The target is an OmpR/PhoB-type domain-containing protein from Yersinia.

Target sequence: MILTKNSEVFVYLISDDIYVHISHGVMIRTYTTRRFKNYTIDTVILGTGTLMRLLTYLLEHANKDVIYYPDIMSSVWDNNGLVSSYKRLSQVIIELKSKLVEIGLPANFIQIIRGQGYRIEEKMIKPLSFRKEKCELREVCVDPTPSSYFN

Starting nanobody, numbered sequentially: QVQLVESGGGLVQAGDSLRLSCAASGRLDINDLMGWFRQALGKEREFVAVIFFVGGLPYYTDSVKGRFTISRDNAKNTVYLQMNSLKPEDTAVYYCARTNLLLGLSISSPGEYYYWGQGTQVTVSS

Folding the sequences together gives this model.
Amino acid sequence: MILTKNSEVFVYLISDDIYVHISHGVMIRTYTTRRFKNYTIDTVILGTGTLMRLLTYLLEHANKDVIYYPDIMSSVWDNNGLVSSYKRLSQVIIELKSKLVEIGLPANFIQIIRGQGYRIEEKMIKPLSFRKEKCELREVCVDPTPSSYFN
Amino acid sequence: QVQLVESGGGLVQAGDSLRLSCAASGRLDINDLMGWFRQALGKEREFVAVIFFVGGLPYYTDSVKGRFTISRDNAKNTVYLQMNSLKPEDTAVYYCARTNLLLGLSISSPGEYYYWGQGTQVTVSS
Repeated sequence: MILTKNSEVFVYLISDDIYVHISHGVMIRTYTTRRFKNYTIDTVILGTGTLMRLLTYLLEHANKDVIYYPDIMSSVWDNNGLVSSYKRLSQVIIELKSKLVEIGLPANFIQIIRGQGYRIEEKMIKPLSFRKEKCELREVCVDPTPSSYFN
Repeated sequence: QVQLVESGGGLVQAGDSLRLSCAASGRLDINDLMGWFRQALGKEREFVAVIFFVGGLPYYTDSVKGRFTISRDNAKNTVYLQMNSLKPEDTAVYYCARTNLLLGLSISSPGEYYYWGQGTQVTVSS
């Protein structure tokens, strides 16, 4: 995964049917009947604060064997001018797990790696981001669909 | 065969409003993204707005936030761009575009979009 600061991820798509809309503070899932006119939407509100920051940090690092406690606390709390602790992380993780179950993810989506951190039971997590000028100058802009194949 | 047909462009005065429409033909996909790009004379095509089919949530480039509203009529498979408080800087050819989320794309990159309309001219005189 290649990161550019100005092309930060703004949506995660989990398992092709759960959309994590970061700036809107919500997760949305559809239960389809294959017709656009006849679908049901579930919406779970996370807000745009610590809960969403924790979720997006975990999703960003879902390919890792372990997402370590110190790295999580630094990124989600310390670097945002907040005080971190094991207790605060544990409390927010419990709330996050509840929200993930509510939108239909399994209870073990976030797995505890005892004494070290968490692991995400990765399925298919697709980030959507904005393009940046540096991205166009880098190898990340060698996606499989060059502009010459569109239109 | 998917086709996108834009309409609603024209010549207006600064401060006026216009509404662009983009009618899509072909199979609808719940995972599709549709939106708008624009290209001013001598400049590269730039992202304006996109809307997700699921949840109808919109995203905008900074220069149009608060002035433009993207919306969708799922029954008509049509996307709209309501452009209020138009400025001369908004003068451009506006293109409707469509892509599929399954590719995990950068949404502001024109090269990520499979389908394009022919464009509709918007001209804002001061």

Every structure and binding outcome described here is a computational prediction, not a measurement.

Against the starting parent, changing tyrosine 59 to valine and serine 106 to arginine is predicted to give a far poorer binder. In the parent's CDR2, Tyr59 lies against target Phe10, Val11, His21 and His24 and hydrogen-bonds to His21, while Ser106 in CDR3 touches target Arg131. The mutant has no reliable pose. Valine lacks the ring and hydroxyl, and the new arginine may repel Arg131.

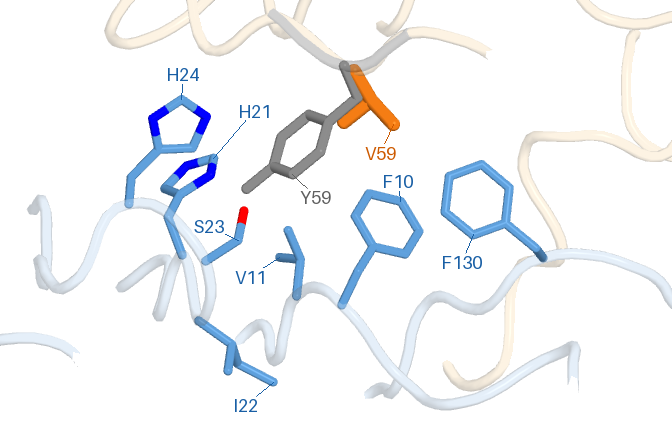
Tyrosine 59 to valine, overlaid on the parent's pose near target Phe10, His21 and His24, with the old side chain gray, the new orange and the target blue. The close-ups each come from a single predicted structure, whose polar contacts are dashed; only those that persist from model to model count as bonds in the text.

When glycine 55 to alanine and leucine 57 to isoleucine are introduced in CDR2, the modelled complex is tighter. Ala55 rests on target Ile28, which glycine only grazes, and Ile57 keeps leucine's contacts with target His21, His24 and Ile28. The binder shifts, bringing its Val54 and Leu28 backbone to target Tyr39. Better nonpolar packing may explain the gain, and this mutant becomes the parent.

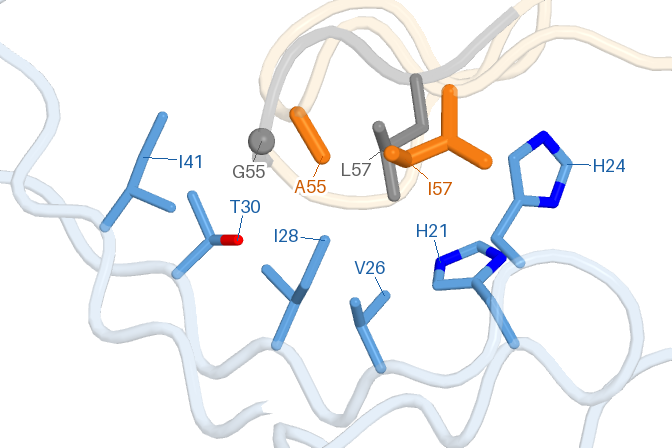
Glycine 55 to alanine and leucine 57 to isoleucine, near target His21, His24 and Ile28.

If phenylalanine 52 to tyrosine and serine 108 to arginine were introduced, binding would probably be severely compromised. The parent's Phe52 nestles among target Phe10, Val11, Tyr19 and His21, and Ser108 touches target Phe130. No dependable pose emerges. An added hydroxyl may not fit that largely aromatic patch, or arginine may be too bulky.

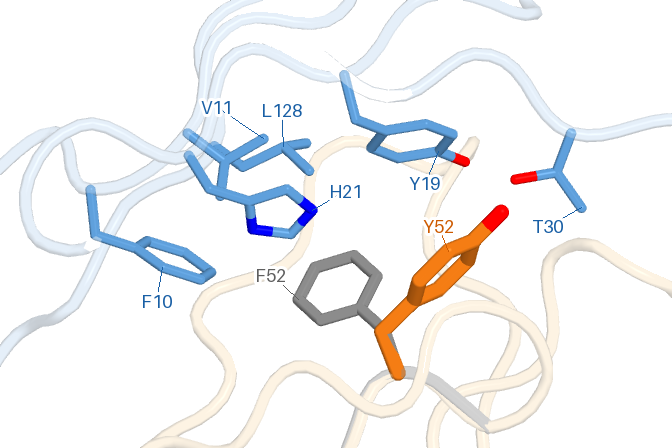
Phenylalanine 52 to tyrosine, overlaid on the parent's pose near target Phe10, Tyr19 and His21.

With tyrosine 59 to asparagine and tyrosine 115 to leucine applied, predicted binding is sharply reduced. The mutant cannot be placed with confidence. Since the parent's Tyr115 has no lasting target contact, suspicion falls on losing the Tyr59 ring from target Phe10, His21 and His24.

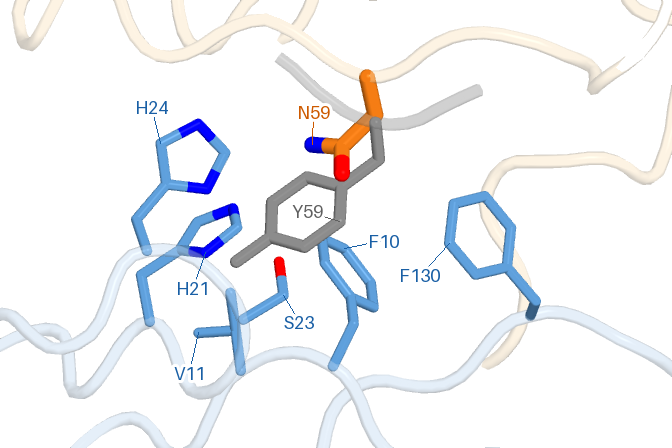
Tyrosine 59 to asparagine, near target Phe10, His21 and His24.

Against the parent, valine 54 to isoleucine with tyrosine 59 to asparagine is predicted to make a much poorer binder. The pose is again uncertain. Isoleucine only modestly enlarges a side chain touching target Thr30 and Tyr39, so the recurring Asn59 is the likelier cause. It can form hydrogen bonds but lacks tyrosine's reach and flat surface.

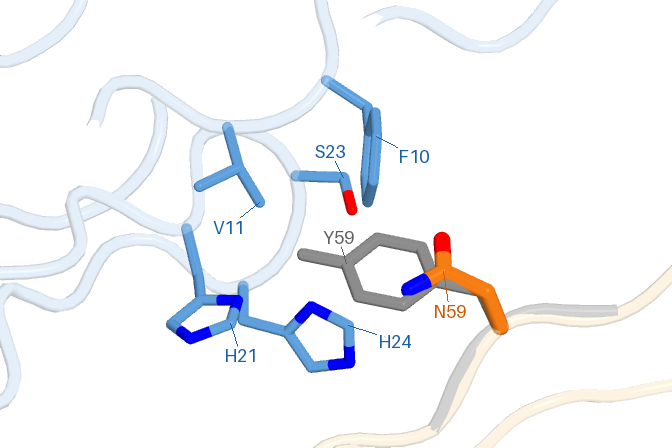
Tyrosine 59 to asparagine, overlaid on the parent's pose near target Phe10, His21 and His24.

When valine 54 to serine and isoleucine 57 to leucine are introduced, the computed complex is about as tight as before. Ser54 gives up valine's packing on target Thr30 and Tyr39, only brushing Tyr39 and Ile41, while Leu57 covers the same residues as isoleucine. Both positions appear to have some latitude. The parent is kept.

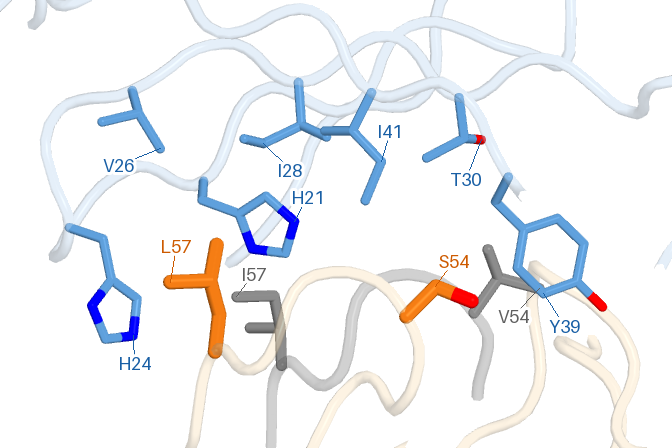
Valine 54 to serine and isoleucine 57 to leucine, near target His24, Ile28 and Tyr39.

If phenylalanine 52 to glutamine and proline 58 to serine were introduced, binding would probably suffer greatly. No trustworthy pose is found. Glutamine puts a polar amide where a ring meets the target's aromatic patch. Serine may also loosen CDR2 where the rigid Pro58 touches target His24 and binds it through a backbone hydrogen bond.

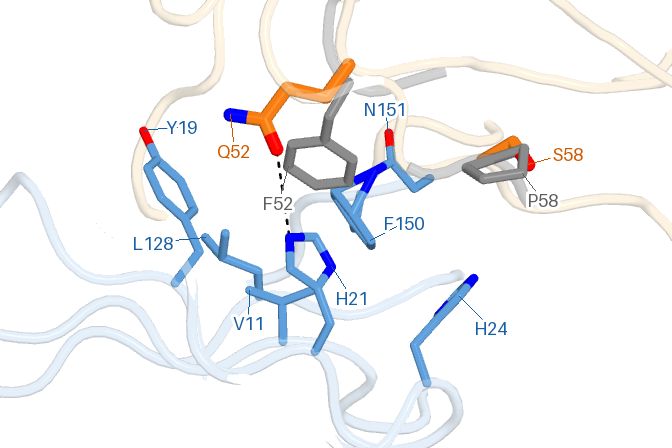
Phenylalanine 52 to glutamine and proline 58 to serine, near target Tyr19, His21 and His24.

With proline 58 to methionine and glycine 111 to tyrosine applied, binding is presumably much reduced. Met58 keeps the backbone bond to target His24 but loses proline's packing. Tyr111 in CDR3, unlike glycine, reaches the target's tail, touching Pro144 and Tyr149 and hydrogen-bonding to the Pro144 backbone. The binder shifts and its Phe52 leaves target Val11, so the peripheral gains may come at the center's expense.

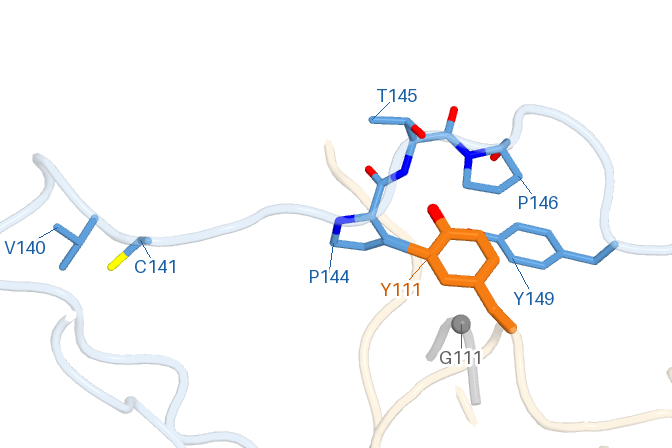
Glycine 111 to tyrosine, near target Pro144 and Tyr149.

Against the parent, leucine 102 to glutamate with tyrosine 115 to asparagine is predicted to leave binding essentially unchanged. The pose moves, but binder residue 102 only skims target Leu128 either way, and residue 115 still has no steady partner. Such light involvement may explain the tolerance. Neither change is kept.

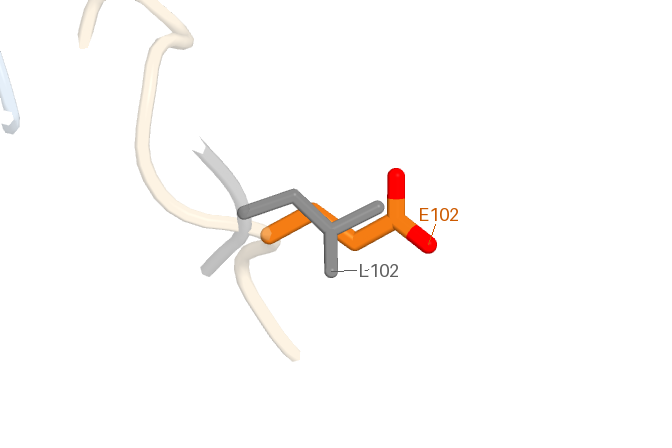
Leucine 102 to glutamate, with no target residue near enough to draw.

When valine 54 to leucine and tyrosine 59 to histidine are introduced, the predicted complex is far weaker. Its arrangement is unresolved. Histidine keeps a ring, but a smaller, more polar one that may not span target Phe10, His21 and His24. Crowding by Leu54 near target Thr30 and Tyr39 could also contribute.

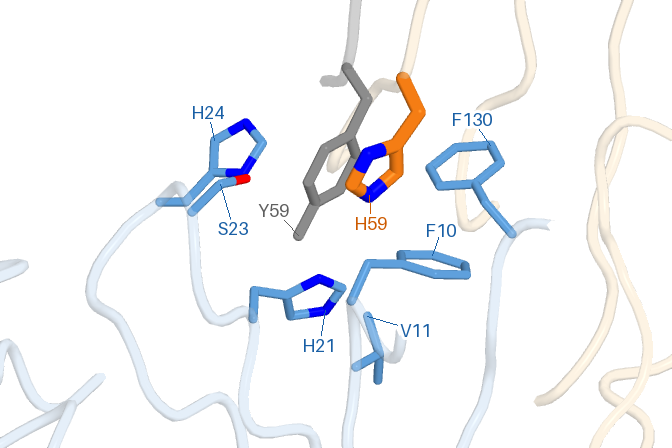
Tyrosine 59 to histidine, near target Phe10, His21 and His24.

If glycine 104 to valine and serine 106 to aspartate were introduced in CDR3, binding would probably be improved. The pose shifts, and residue 104 trades a backbone bond with target Pro127 for one with Lys126. Binder Leu101 and Leu102 also gain backbone bonds to Lys126, and Leu102 meets target Asp16. These gains seem to outweigh binder Phe47 leaving target Phe130, and Asp106 losing serine's packing and hydrogen bond with target Arg131. Valine may stiffen the loop and aspartate may suit the basic surroundings, though their effects cannot be separated. This mutant becomes the parent.

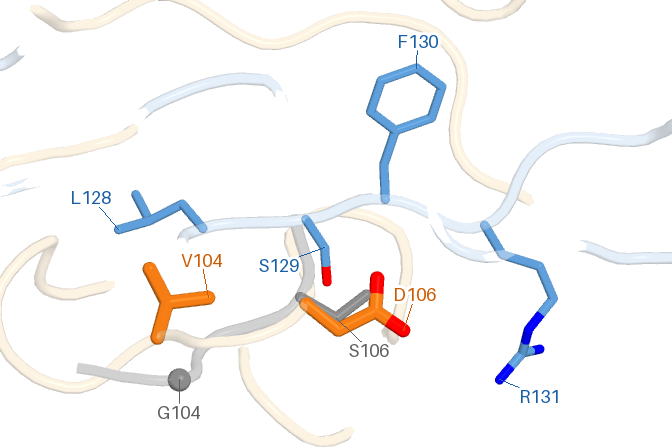
Glycine 104 to valine and serine 106 to aspartate, with the old binder overlaid on the new pose near target Ser129 and Arg131.

With phenylalanine 52 to tyrosine and valine 54 to threonine applied, expected binding is greatly reduced. The mutant finds no convincing pose. Each change brings a hydroxyl to a nonpolar contact. Serine is tolerated at binder position 54 in an earlier mutant, so a poor fit of Tyr52 among target Phe10, Val11, Tyr19 and His21 seems more likely.

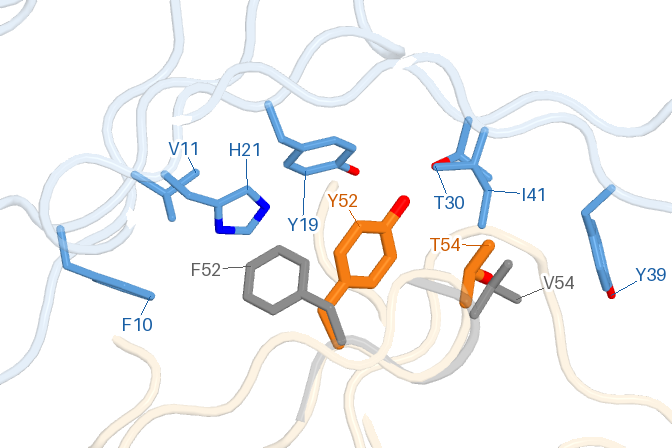
Phenylalanine 52 to tyrosine and valine 54 to threonine, overlaid on the parent's pose near target Tyr19, His21 and Thr30.

Against the parent, leucine 101 to valine with glutamate 112 to aspartate is predicted to yield a poorer binder. Val101 keeps target Tyr19 and adds Leu128 but loses the backbone bond to Lys126. Binder Leu102 leaves target Asp16, and Leu105 loses Lys126 and a bond to Ser129. CDR3 seems to loosen, although residue 112 has no steady target contact in either form.

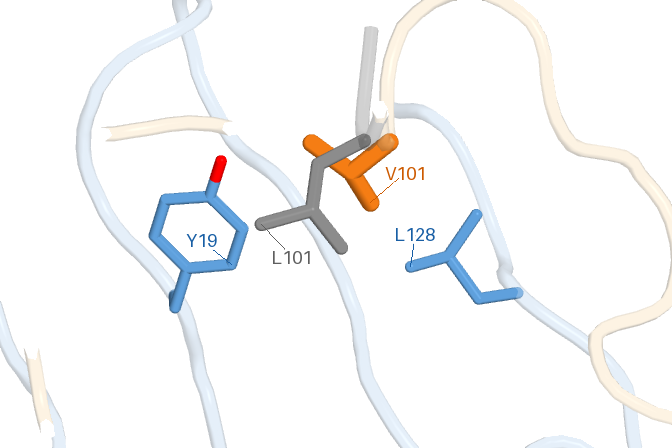
Leucine 101 to valine, with the old binder overlaid on the new pose near target Tyr19 and Leu128.

When leucine 101 to valine and aspartate 106 to valine are introduced, the modelled complex is little different. This time Val101 touches target Tyr19 and Leu128 while keeping its bond to Lys126, and Val106 rests on target Arg131, which aspartate scarcely reaches. Val101 therefore need not be harmful, nor a charge at 106 essential. The parent stays.

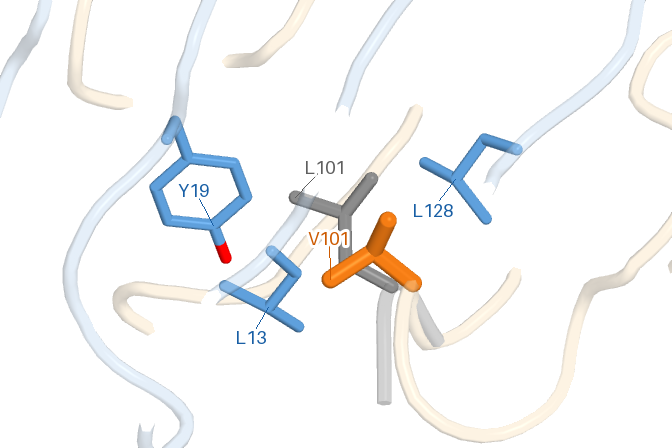
Leucine 101 to valine, near target Leu13, Tyr19 and Leu128.

If leucine 105 to tyrosine and aspartate 106 to serine were introduced, binding would probably be compromised. Tyr105 keeps leucine's contact with target Lys126 and its backbone pairing with Ser129, but loses a further bond to Ser129. Ser106, like aspartate, makes only glancing contact. The bulkier ring may disturb how CDR3 lies along this target strand.

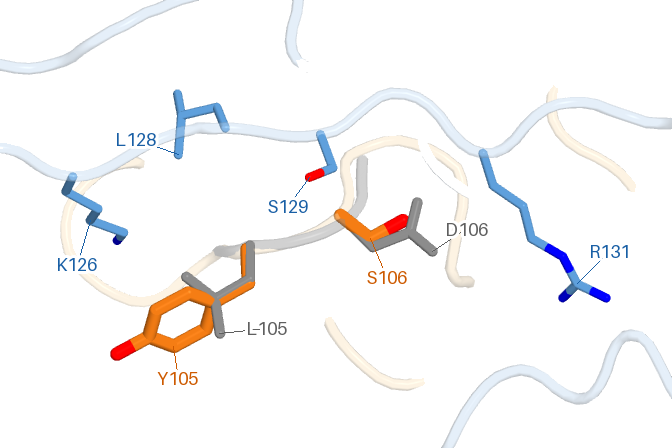
Leucine 105 to tyrosine and aspartate 106 to serine, with the old binder overlaid on the new pose near target Lys126 and Ser129.

With aspartate 29 to arginine and serine 108 to proline applied, binding is presumably reduced. The binder adopts a different pose, with Arg29 in CDR1 on target Pro146 and Phe150, whereas aspartate grazes Tyr39. Pro108 loses serine's contact with target Phe130 and its bond to the Arg131 backbone, perhaps because proline cannot donate a hydrogen bond.

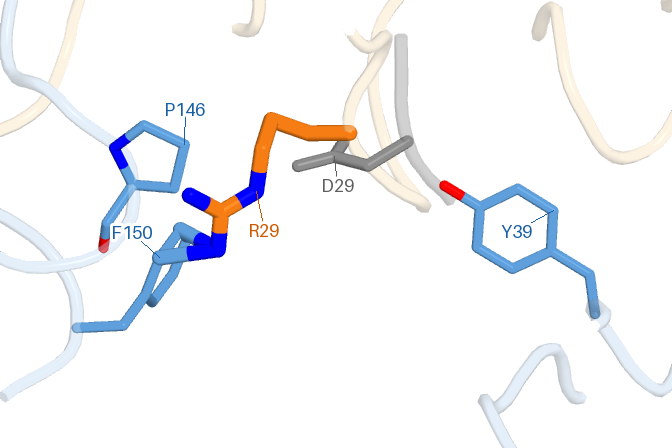
Aspartate 29 to arginine, with the old binder overlaid on the new pose near target Tyr39, Pro146 and Phe150.

Against the parent, tyrosine 59 to tryptophan with leucine 102 to methionine is predicted to give a far poorer binder. Trp59 keeps target Phe10 and His21 and reaches Phe130, but loses Val11, His24 and the His21 hydrogen bond. Binder Phe52 and Ile57 lose His21 and His24 respectively, suggesting that the larger ring pries CDR2 away. Met102 keeps target Asp16 but drops the bond to Lys126.

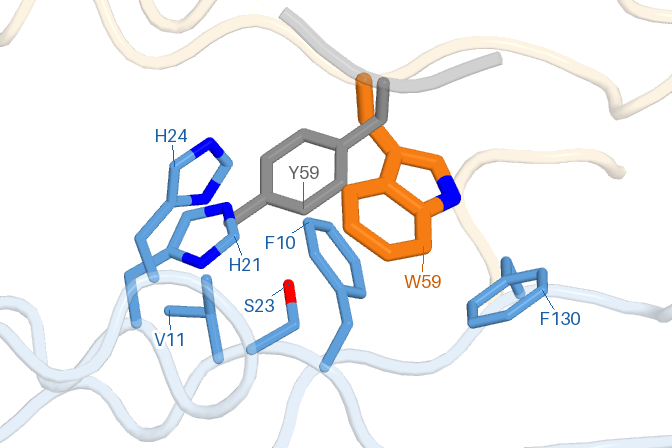
Tyrosine 59 to tryptophan, near target Phe10, His21 and Phe130.

When leucine 102 to tryptophan and serine 108 to tryptophan are introduced, the predicted complex is much weaker. Trp102 retains the backbone bond to target Lys126 but leaves Asp16. Trp108 loses the bond to target Arg131 and hardly meets Phe130. The pose shifts, and binder Leu105 and Ile107 lose backbone bonds to target Ser129, as though the added bulk lifts CDR3 off the strand.

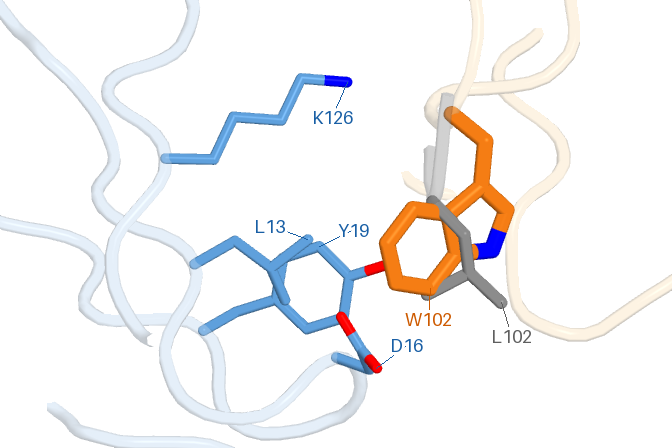
Leucine 102 to tryptophan, near target Asp16, Tyr19 and Lys126.

The best design carries glycine 55 to alanine, leucine 57 to isoleucine, glycine 104 to valine and serine 106 to aspartate. It has a confidently modelled interface and is predicted to bind far better than the starting nanobody.

Final sequence: QVQLVESGGGLVQAGDSLRLSCAASGRLDINDLMGWFRQALGKEREFVAVIFFVAGIPYYTDSVKGRFTISRDNAKNTVYLQMNSLKPEDTAVYYCARTNLLLVLDISSPGEYYYWGQGTQVTVSS

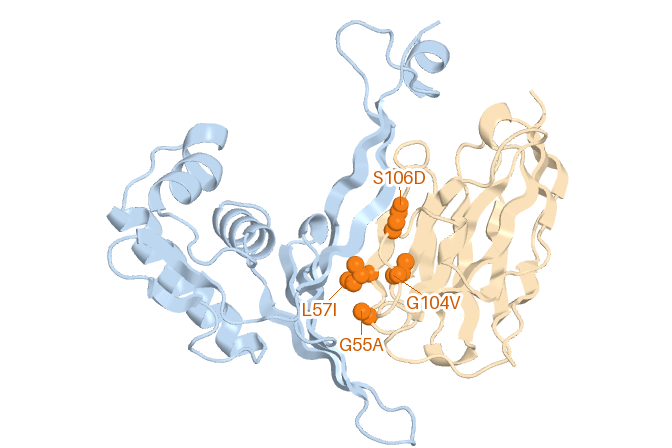
The final complex, with the target pale blue, the binder pale orange and the changed side chains as orange spheres.

For this target, the predictions favor binder Phe52 and Tyr59 against the patch formed by target Phe10, Val11, Tyr19, His21 and His24. Every mutant replacing either ring fares far worse, though always with a second change. Around them, the models favor keeping Pro58 and placing compact nonpolar side chains at 55 and 57 over target Ile28, while position 54 is more forgiving.

They also favor a CDR3 whose backbone bonds to target Lys126 and Ser129, with aliphatic residues at 101, 104, 105 and 107, and a small hydrogen-bond donor, serine, at 108. Aspartate or valine can serve at 106. The predictions argue against resizing the central rings or making them more polar, crowding CDR3 with bulky residues, and reaching for the target's tail at the cost of these contacts.